The target is the TipAS antibiotic-recognition domain of a protein from Terrisporobacter petrolearius. The site is a largely hydrophobic surface formed by helices and a connecting loop, and the binder is an antibody Fv.

Target sequence: MLEECNSIFQELTDNMGSGAESQVIQELLIKWHQSLQYFYEPSLEVLRGLGKIYSYDPEFRKVFEAIDPELPNFPQSSINCYVDELEMRWLESQYEVLQE

Starting Fv: VH: EVQLVESGAEVKKPGASVKVSCKASGYISRVAIMHWVRQAPGQRLEWMGWILFGFGDTKYSQKFQDRVTITRDTSASTAYMELSSLRSEDTAIYYCARALDPNNPFNPFSGINVLAYWGQGTLVTVSS VL: QSALTQPASVSGSPGQSITISCTGTSSFNLDKKPVSWFQQHPGKAPKLMLYDVSKRPSGVSSRFSGSKSGNTASLTISGLQAEDEADYYCSSDAGSGRVVFGGGTKLTVL

Computed backbone of the complex, before any changes:
């Protein structure tokens, strides 16, 4: 589990150049989200909050800076893109229900 | 070093509520998870629930979900457990416990089920 | 009912090795689940002895070891000592972030 999470964030670092909205980044965040779900299903608010913690909390930021000096600013934007997509899917599912 | 200090013993009548506090020493992470576990005299440990400290998300045992409320005060580094509609069988020692700090910050929930640090326990006696 | 079954008591003599079992029920399978073990002396809070089946936290003696095979986890204490006399609880993931404890095992030394 720990090694798997480190691998996901190393791959995220390797692919930052593709941009926060890119398919490769979003697929990595699916794996990250699944790793959290193994233990507990976080609310979308918690997921966004983790992105902010990763980018700005000094203890977490140090870990990301050790991987790549530019990595700390990326998690919040990429996770927000991911959560925005989840919200859109949820809205689409509610529209389908309402049309019954 | 994590230390958890709980509030003092309580004596309550049936039907009342009790609120036990658990203060953590030093810094407590926004993603820290605080559990509550009780133990009636001579009985086994019973898990009651947890709170995600910085966000307030909770999870409760099905047994207690109708009567337990877990809250926190982030500025005081303190979690609270309130149990309502007390009965004599609620007489127990109530422990807080902090989940193991994750070795991997990328998944702060990886230690959620590992109750690593425990308070000294709070005896709650419910008598008529 | 508890989802985890432990023997009510076990006993051993100083210097021996003993094993305490923790078995899931027909409706609760420990296979692929994490297991923690706790030691509790009378009047004291529980102490984490093992987590993730076999990992020891800092400060816990290597005399304590853990294993799991299928639906049964085991705590083994080698070189049994008088201070090992205590209650022992297993715990696991009950799903969705919930925790379940076993019924506890009283270990008597001599």
């Amino acid at each position: 589990m720990l090694e798997e999470c480190n691998s996901i964030f190393q791959e995220l670092t390797d692919n930052m150049g593709s941009g926060a909205e890119s398919q490769v980044i979003q697929e990595l965040l699916i794996k990250w989200h699944q790793s959290l779900q193994y233990f507990y299903e976080p609310s979308l608010e918690v997921l966004r909050g983790l992105g902010k913690i990763y980018s700005y909390d000094p203890e977490f930021r140090k870990v990301f800076e050790a991987i790549d000096p530019e990595l700390p600013n990326f998690p919040q934007s990429s996770i927000n893109c991911y959560v925005d997509e989840l919200e859109m899917r949820w809205l689409e599912s509610q529209y389908e229900v309402l049309q019954e | 070093e994590v230390q958890l200090v709980e509030s003092g013993a309580e004596v309550k009548k049936p039907g009342a509520s009790v609120k036990v506090s658990c203060k953590a020493s030093g810094y407590i992470s926004r993603v820290a998870i605080m559990h509550w576990v009780r133990q009636a005299p001579g009985q086994r440990l019973e898990w009651m629930g947890w709170i995600l400290f910085g966000f307030g998300d909770t999870k409760y045992s099905q047994k207690f979900q109708d009567r337990v409320t877990i809250t926190r005060d982030t500025s005081a580094s303190t979690a609270y457990m309130e149990l309502s509609s007390l009965r004599s069988e609620d007489t127990a020692i109530y422990y807080c416990a902090r989940a193991l700090d994750p070795n991997n910050p990328f998944n702060p929930f990886s230690g959620i089920n590992v109750l690593a640090y425990w308070g000294q326990g709070t005896l709650v006696t419910v008598s008529s | 009912q508890s989802a985890l079954t432990q023997p009510a008591s076990v006993s051993g003599s100083p210097g021996q090795s003993i094993t305490i079992s923790c078995t899931g029920t027909s409706s609760f399978n420990l296979d692929k689940k994490p297991v923690s073990w706790f030691q509790q002396h009378p009047g004291k809070a529980p102490k984490l002895m093992l987590y993730d089946v076999s990992k020891r936290p800092s400060g816990v003696s290597s005399r304590f070891s853990g294993s799991k095979s299928g639906n049964t986890a085991s705590l083994t204490i080698s070189g049994l000592q008088a201070e090992d006399e205590a209650d022992y609880y297993c715990s696991s993931d009950a799903g969705s972030g919930r925790v379940v404890f076993g019924g506890g095992t009283k270990l008597t030394v001599l």

All structures and outcomes here are computed, so every statement about binding is a prediction without an affinity measurement behind it. Numbering is sequential along each chain. Binder residues carry VH or VL, and unprefixed residues belong to the target.

Initially, CDR-H3 sets VH F106 among F9, V63 and F64, and VH F109 beside L36, P42 and L50. CDR-H2 covers Y40, V46 and I53. Each candidate is compared with the parent sequence, the best design so far.

## Candidate 1

VH S29G with VH F106L leaves predicted stability about the same. Neither residue at VH 29 makes steady contact. The leucine trades the ring's broad contacts for I8 and W32 but keeps F9 and the backbone hydrogen bonds to W32 and Y54, suggesting some tolerance in this pocket. The parent stays.

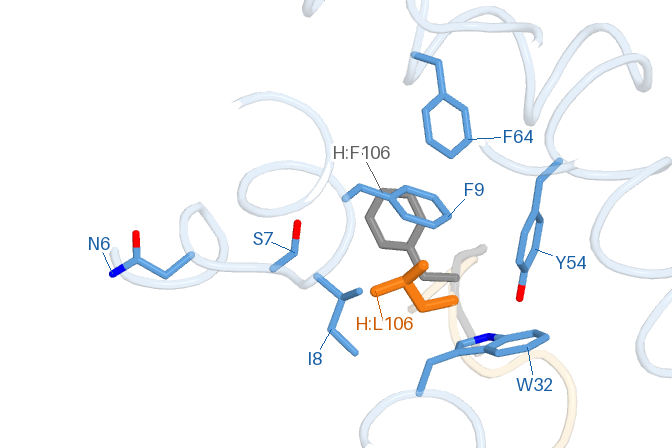
VH F106L near I8, F9 and W32, with the old side chain gray, the new one orange and target residues blue. Dashes in these pictures mark polar contacts in a single prediction; some don't hold up in repeat predictions, and the text doesn't count them.

## Candidate 2

With VH Y27F and VH F106Y, the modelled interface holds level. VH 27 loses only a glancing contact with D57. The tyrosine at VH 106 sits much like phenylalanine, gaining Y54 and losing I67. Neither substitution is kept.

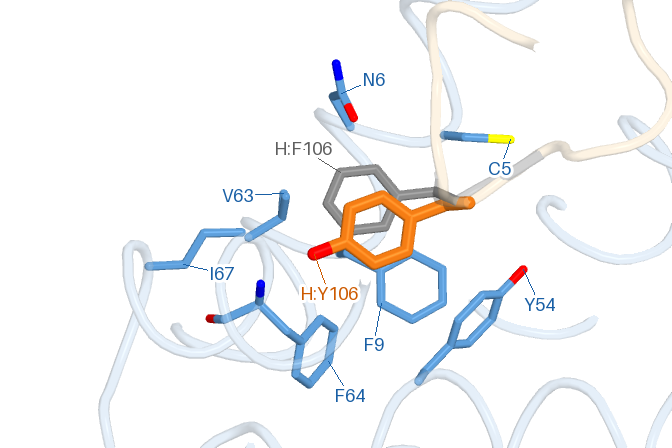
VH F106Y among F9, Y54, V63 and F64.

## Candidate 3

VH G54Y plus VL D93G is predicted to stabilize the complex, and both enter the parent sequence. Neither position steadily contacts the target before or after. Elsewhere, VH F55 and VH P108 reach L50, and the VH P105 backbone hydrogen-bonds to Y54, so the benefit may come indirectly through loop shape.

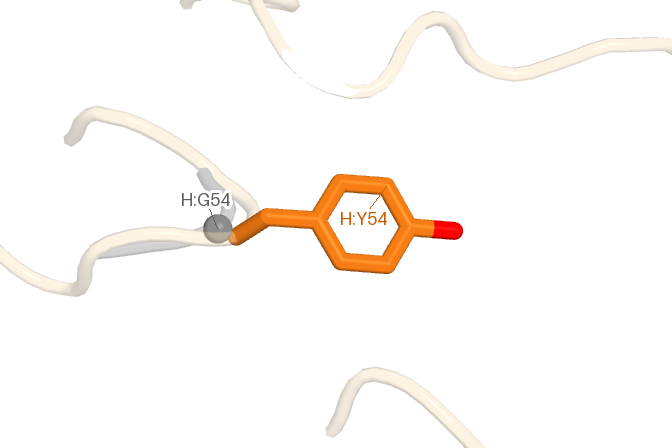
VH G54Y, with no target residue close enough to draw.

## Candidate 4

Under VH R30E, VH I112V and VL K33D, the modelled interface deteriorates sharply. Glutamate at VH 30 still meets I53 but loses the salt bridge to D57, which it may now repel. The shorter valine leaves F39. VL D33 gains a hydrogen bond to Y38, but the set is dropped.

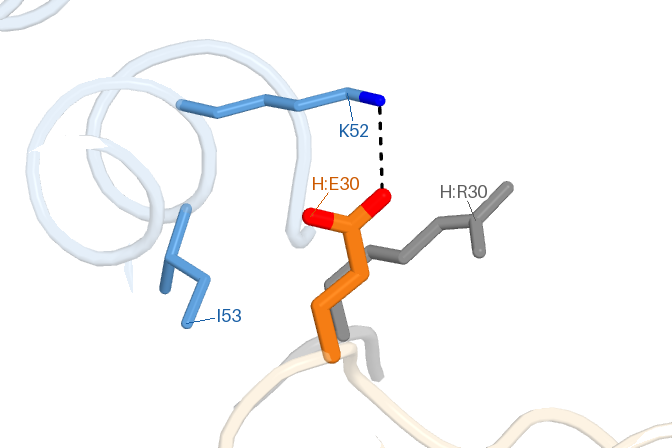
VH R30E near K52 and I53, with the old binder laid onto the new pose.

## Candidate 5

The modelled interface improves with VH D57E and VH N113H, and both are carried forward. Glutamate, one methylene longer, keeps the hydrogen bond to S43, adds bonds to Y40 and the S43 backbone, and touches V46. Histidine rests against F39, which asparagine only grazes. Either could explain the gain.

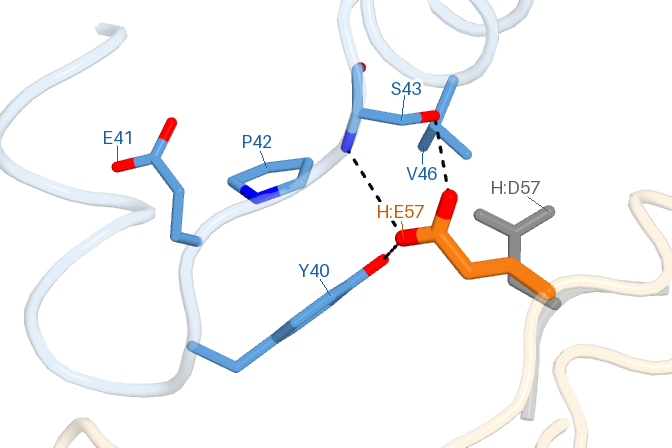
VH D57E beside Y40, S43 and V46.

## Candidate 6

VH L52F and VL P34S are together predicted to destabilize the complex. Leucine fits against V46, whereas the larger ring only brushes it, perhaps for lack of room. Serine loses proline's faint contact with Y38 and may loosen CDR-L1. The parent stands.

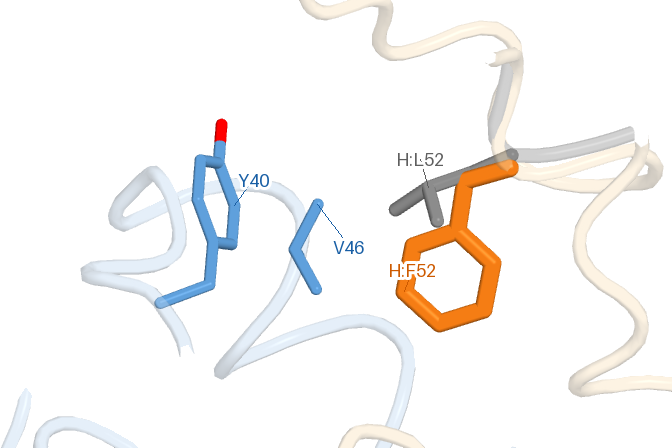
VH L52F near Y40 and V46.

## Candidate 7

Combining VH F55I with VH S110M makes the modelled interface deteriorate, so neither is kept. Isoleucine retains the ring's partners V46, G49, L50 and I53, and methionine adds M1 and L2 to serine's F39. However, VH F109 leaves L50 and VH E57 loses its bond to the S43 backbone, hinting at a disturbed fit.

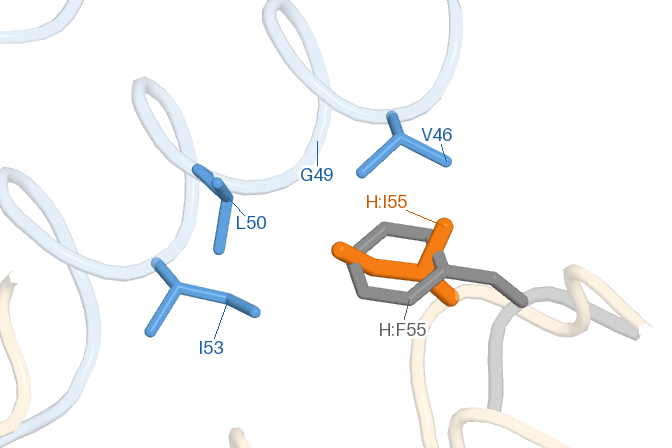
VH F55I against V46, G49, L50 and I53.

## Candidate 8

VL A94G with VL G95S has no clear effect on predicted stability. VL 94 skims Y38 and F39 either way. Serine at VL 95 exchanges a backbone hydrogen bond with Y38 for light contacts from Q37 to E41, so that bond appears dispensable. The parent is unchanged.

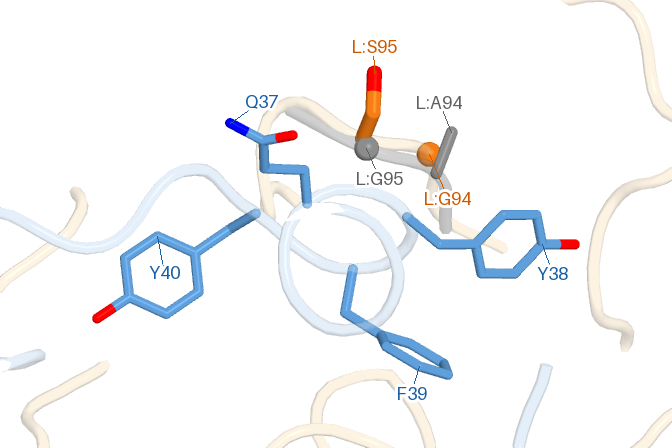
VL G95S and VL A94G beside Q37, Y38, F39 and Y40.

## Candidate 9

For VH R30S and VH N107S, the prediction is essentially unchanged, and the parent stays. Serine at VH 30 keeps I53 and replaces the D57 salt bridge with a hydrogen bond. At VH 107, serine retains C5 but loses L36, F39 and the bond to the S35 backbone. VH P108 newly meets L36, possibly compensating.

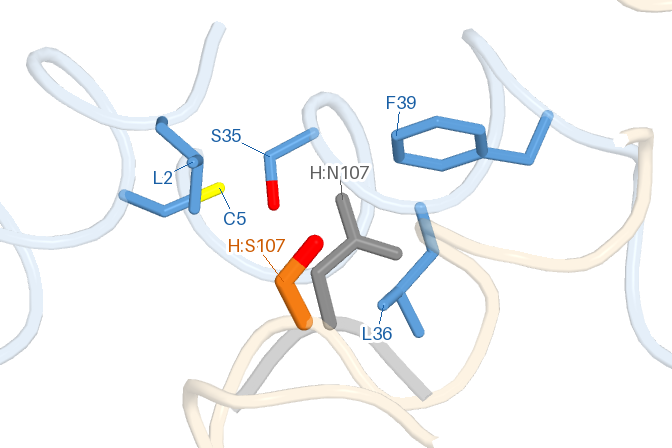
VH N107S near C5, S35, L36 and F39.

## Candidate 10

VH R30L, VH S110D and VL G97W are predicted to destabilize the complex greatly, and are discarded. Leucine touches I53 and D57 but cannot form a salt bridge. Aspartate shifts from F39 to L2, placing charge in a nonpolar setting, a plausible cost. Tryptophan keeps the backbone bond to F39 and adds contact with Y40.

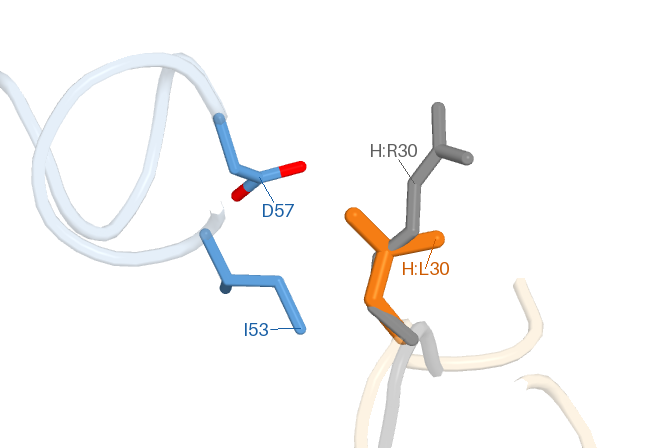
VH R30L beside I53 and D57.

## Candidate 11

VH W50L and VL S96G leave the modelled interface about even, and are not kept. Leucine largely gives up tryptophan's contact with Y40, which VH L52 and VH K59 take over. Glycine turns a faint contact with F39 into a backbone hydrogen bond, while light-chain bonds to Y38 disappear. These exchanges may cancel.

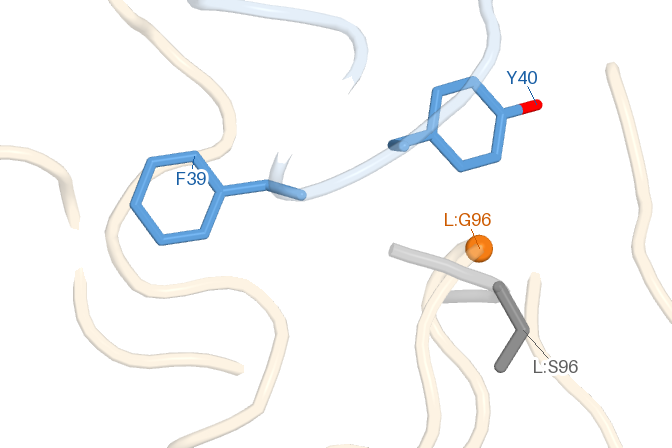
VL S96G next to F39 and Y40.

## Candidate 12

With VH F106Y, VH S110L and VL S96A, the modelled interface deteriorates, and the parent remains. Tyrosine adds Y54 to phenylalanine's contacts, and alanine grazes F39 and Y40 as serine does. Leucine abandons F39 for M1 and L2, and VH N107 also loses F39. Since tyrosine is tolerated in candidate 2, leucine is the likelier cause.

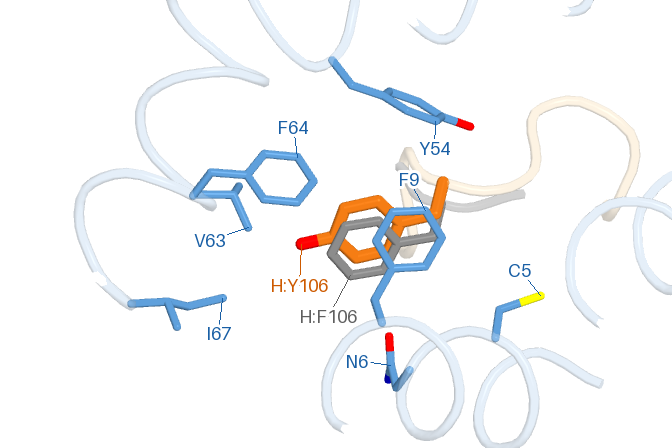
VH F106Y among F9, Y54, V63 and F64.

## Candidate 13

VH W50Y, VH S110N and VL S96T bring a large predicted destabilization and are set aside. Tyrosine only skims Y40, where tryptophan lies against it. Asparagine keeps F39, and threonine remains peripheral. VH F109 loses L36 and F39 while gaining V46, which suggests a shift in CDR-H3.

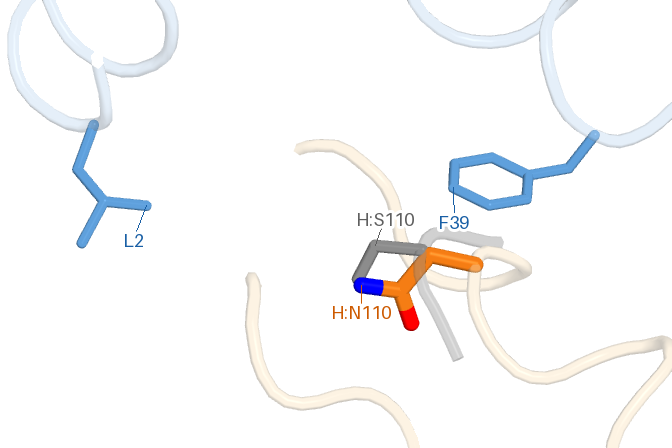
VH S110N near L2 and F39.

## Candidate 14

VH R30W, VH N103D and VH F106Y are predicted to stabilize the complex, and all join the parent sequence. Tryptophan gives up the D57 salt bridge but extends from I53 across L50, Y54 and F60, a patch suited to a broad ring. Aspartate loses a faint contact with L2. Tyrosine trades V63, F64 and the backbone bond to Y54 for contact with Y54 and F60. Tryptophan is a plausible driver, though its effect is not isolated.

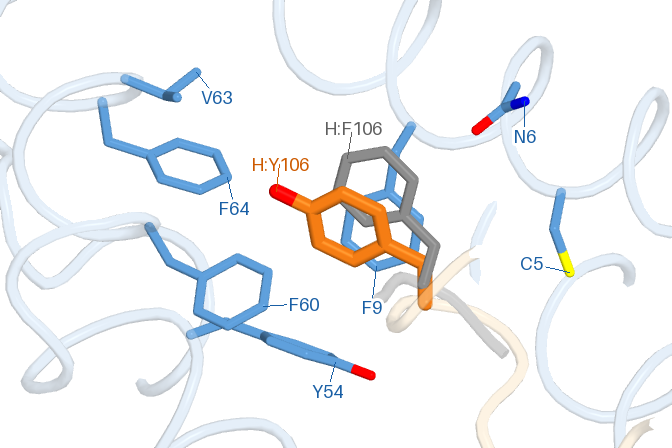
VH F106Y near F9, Y54 and F60.

## Candidate 15

The modelled interface deteriorates severely with VH L52I, VH E57Q and VH S110M, and the parent holds. Isoleucine moves from V46 to Y40. Glutamine keeps the Y40 hydrogen bond but loses those to S43, which may prefer a charged acceptor. Methionine adds L2, while VL G97 loses its bond to F39.

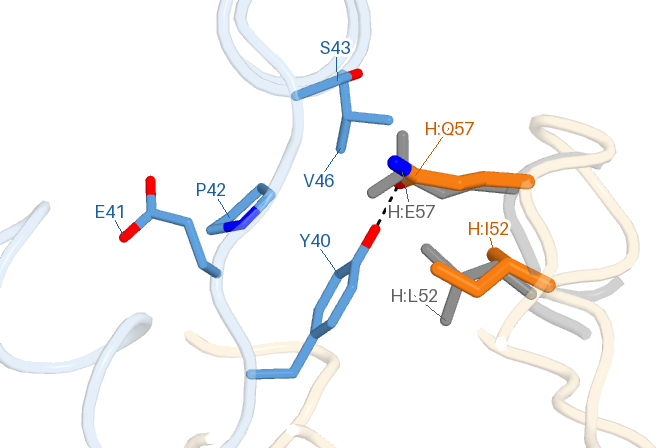
VH E57Q and VH L52I near Y40, S43 and V46.

## Candidate 16

VH F55N, VH N107D and VL G97A are predicted to destabilize the complex strongly, and none is kept. Polar asparagine gives up the ring's hydrophobic cover from V46 to I53. Aspartate, lacking a side-chain donor, loses the bond to the S35 backbone, and alanine loses the backbone bond to F39. VH W30 also leaves L50, Y54 and F60.

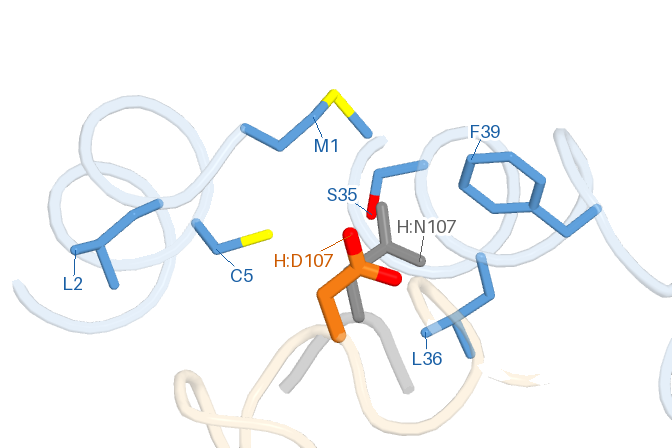
VH N107D near C5, S35, L36 and F39.

## Candidate 17

With VH S110D and VL G97S, the modelled interface deteriorates markedly. Aspartate keeps F39 and adds L2, again putting charge beside hydrophobic groups. Serine touches Y40 but loses glycine's backbone bond to F39. The parent is retained.

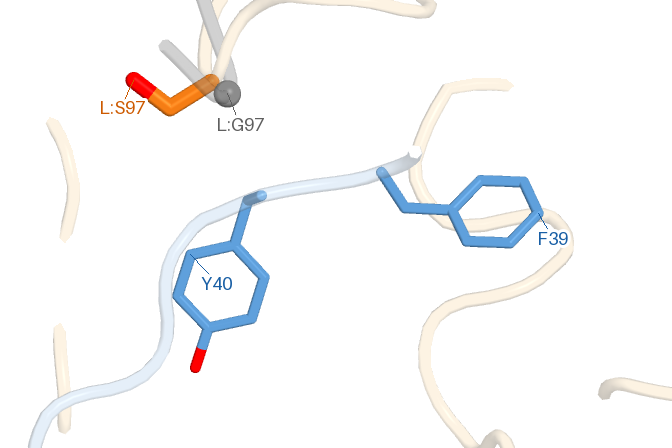
VL G97S beside F39 and Y40.

## What the predictions favor

The best design is candidate 14, predicted to form a far more stable complex than the start. It carries VH R30W, VH G54Y, VH D57E, VH N103D, VH F106Y, VH N113H and VL D93G.

Final Fv: VH: EVQLVESGAEVKKPGASVKVSCKASGYISWVAIMHWVRQAPGQRLEWMGWILFYFGETKYSQKFQDRVTITRDTSASTAYMELSSLRSEDTAIYYCARALDPDNPYNPFSGIHVLAYWGQGTLVTVSS VL: QSALTQPASVSGSPGQSITISCTGTSSFNLDKKPVSWFQQHPGKAPKLMLYDVSKRPSGVSSRFSGSKSGNTASLTISGLQAEDEADYYCSSGAGSGRVVFGGGTKLTVL

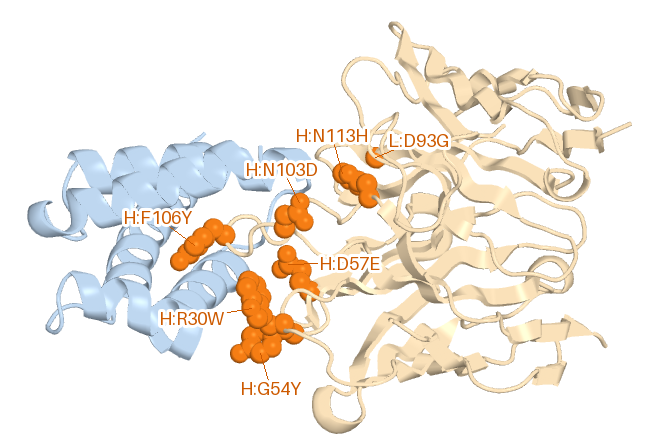
The final complex, with the target pale blue, the binder pale orange and side chains that differ from the start as orange spheres.

Because substitutions come in groups, preferences at single positions remain inferences. The predictions favor aromatic cover of the hydrophobic helices: tryptophan at VH 30 over L50, I53, Y54 and F60, phenylalanine at VH 55 along V46 to I53, and a ring at VH 106 near F9, where leucine is also tolerated. VH F109, never varied, covers L36, Y40, P42 and L50.

Around the target's loop, they favor glutamate at VH 57 for hydrogen bonds to Y40 and S43, leucine at VH 52 against V46, and histidine at VH 113 against F39. Small residues suit VH 110 and VL 97, since every candidate replacing that serine or glycine fares worse. The changes to avoid are added bulk at those positions, a polar residue at VH 55, and negative charge at VH 30, VH 107 or VH 110.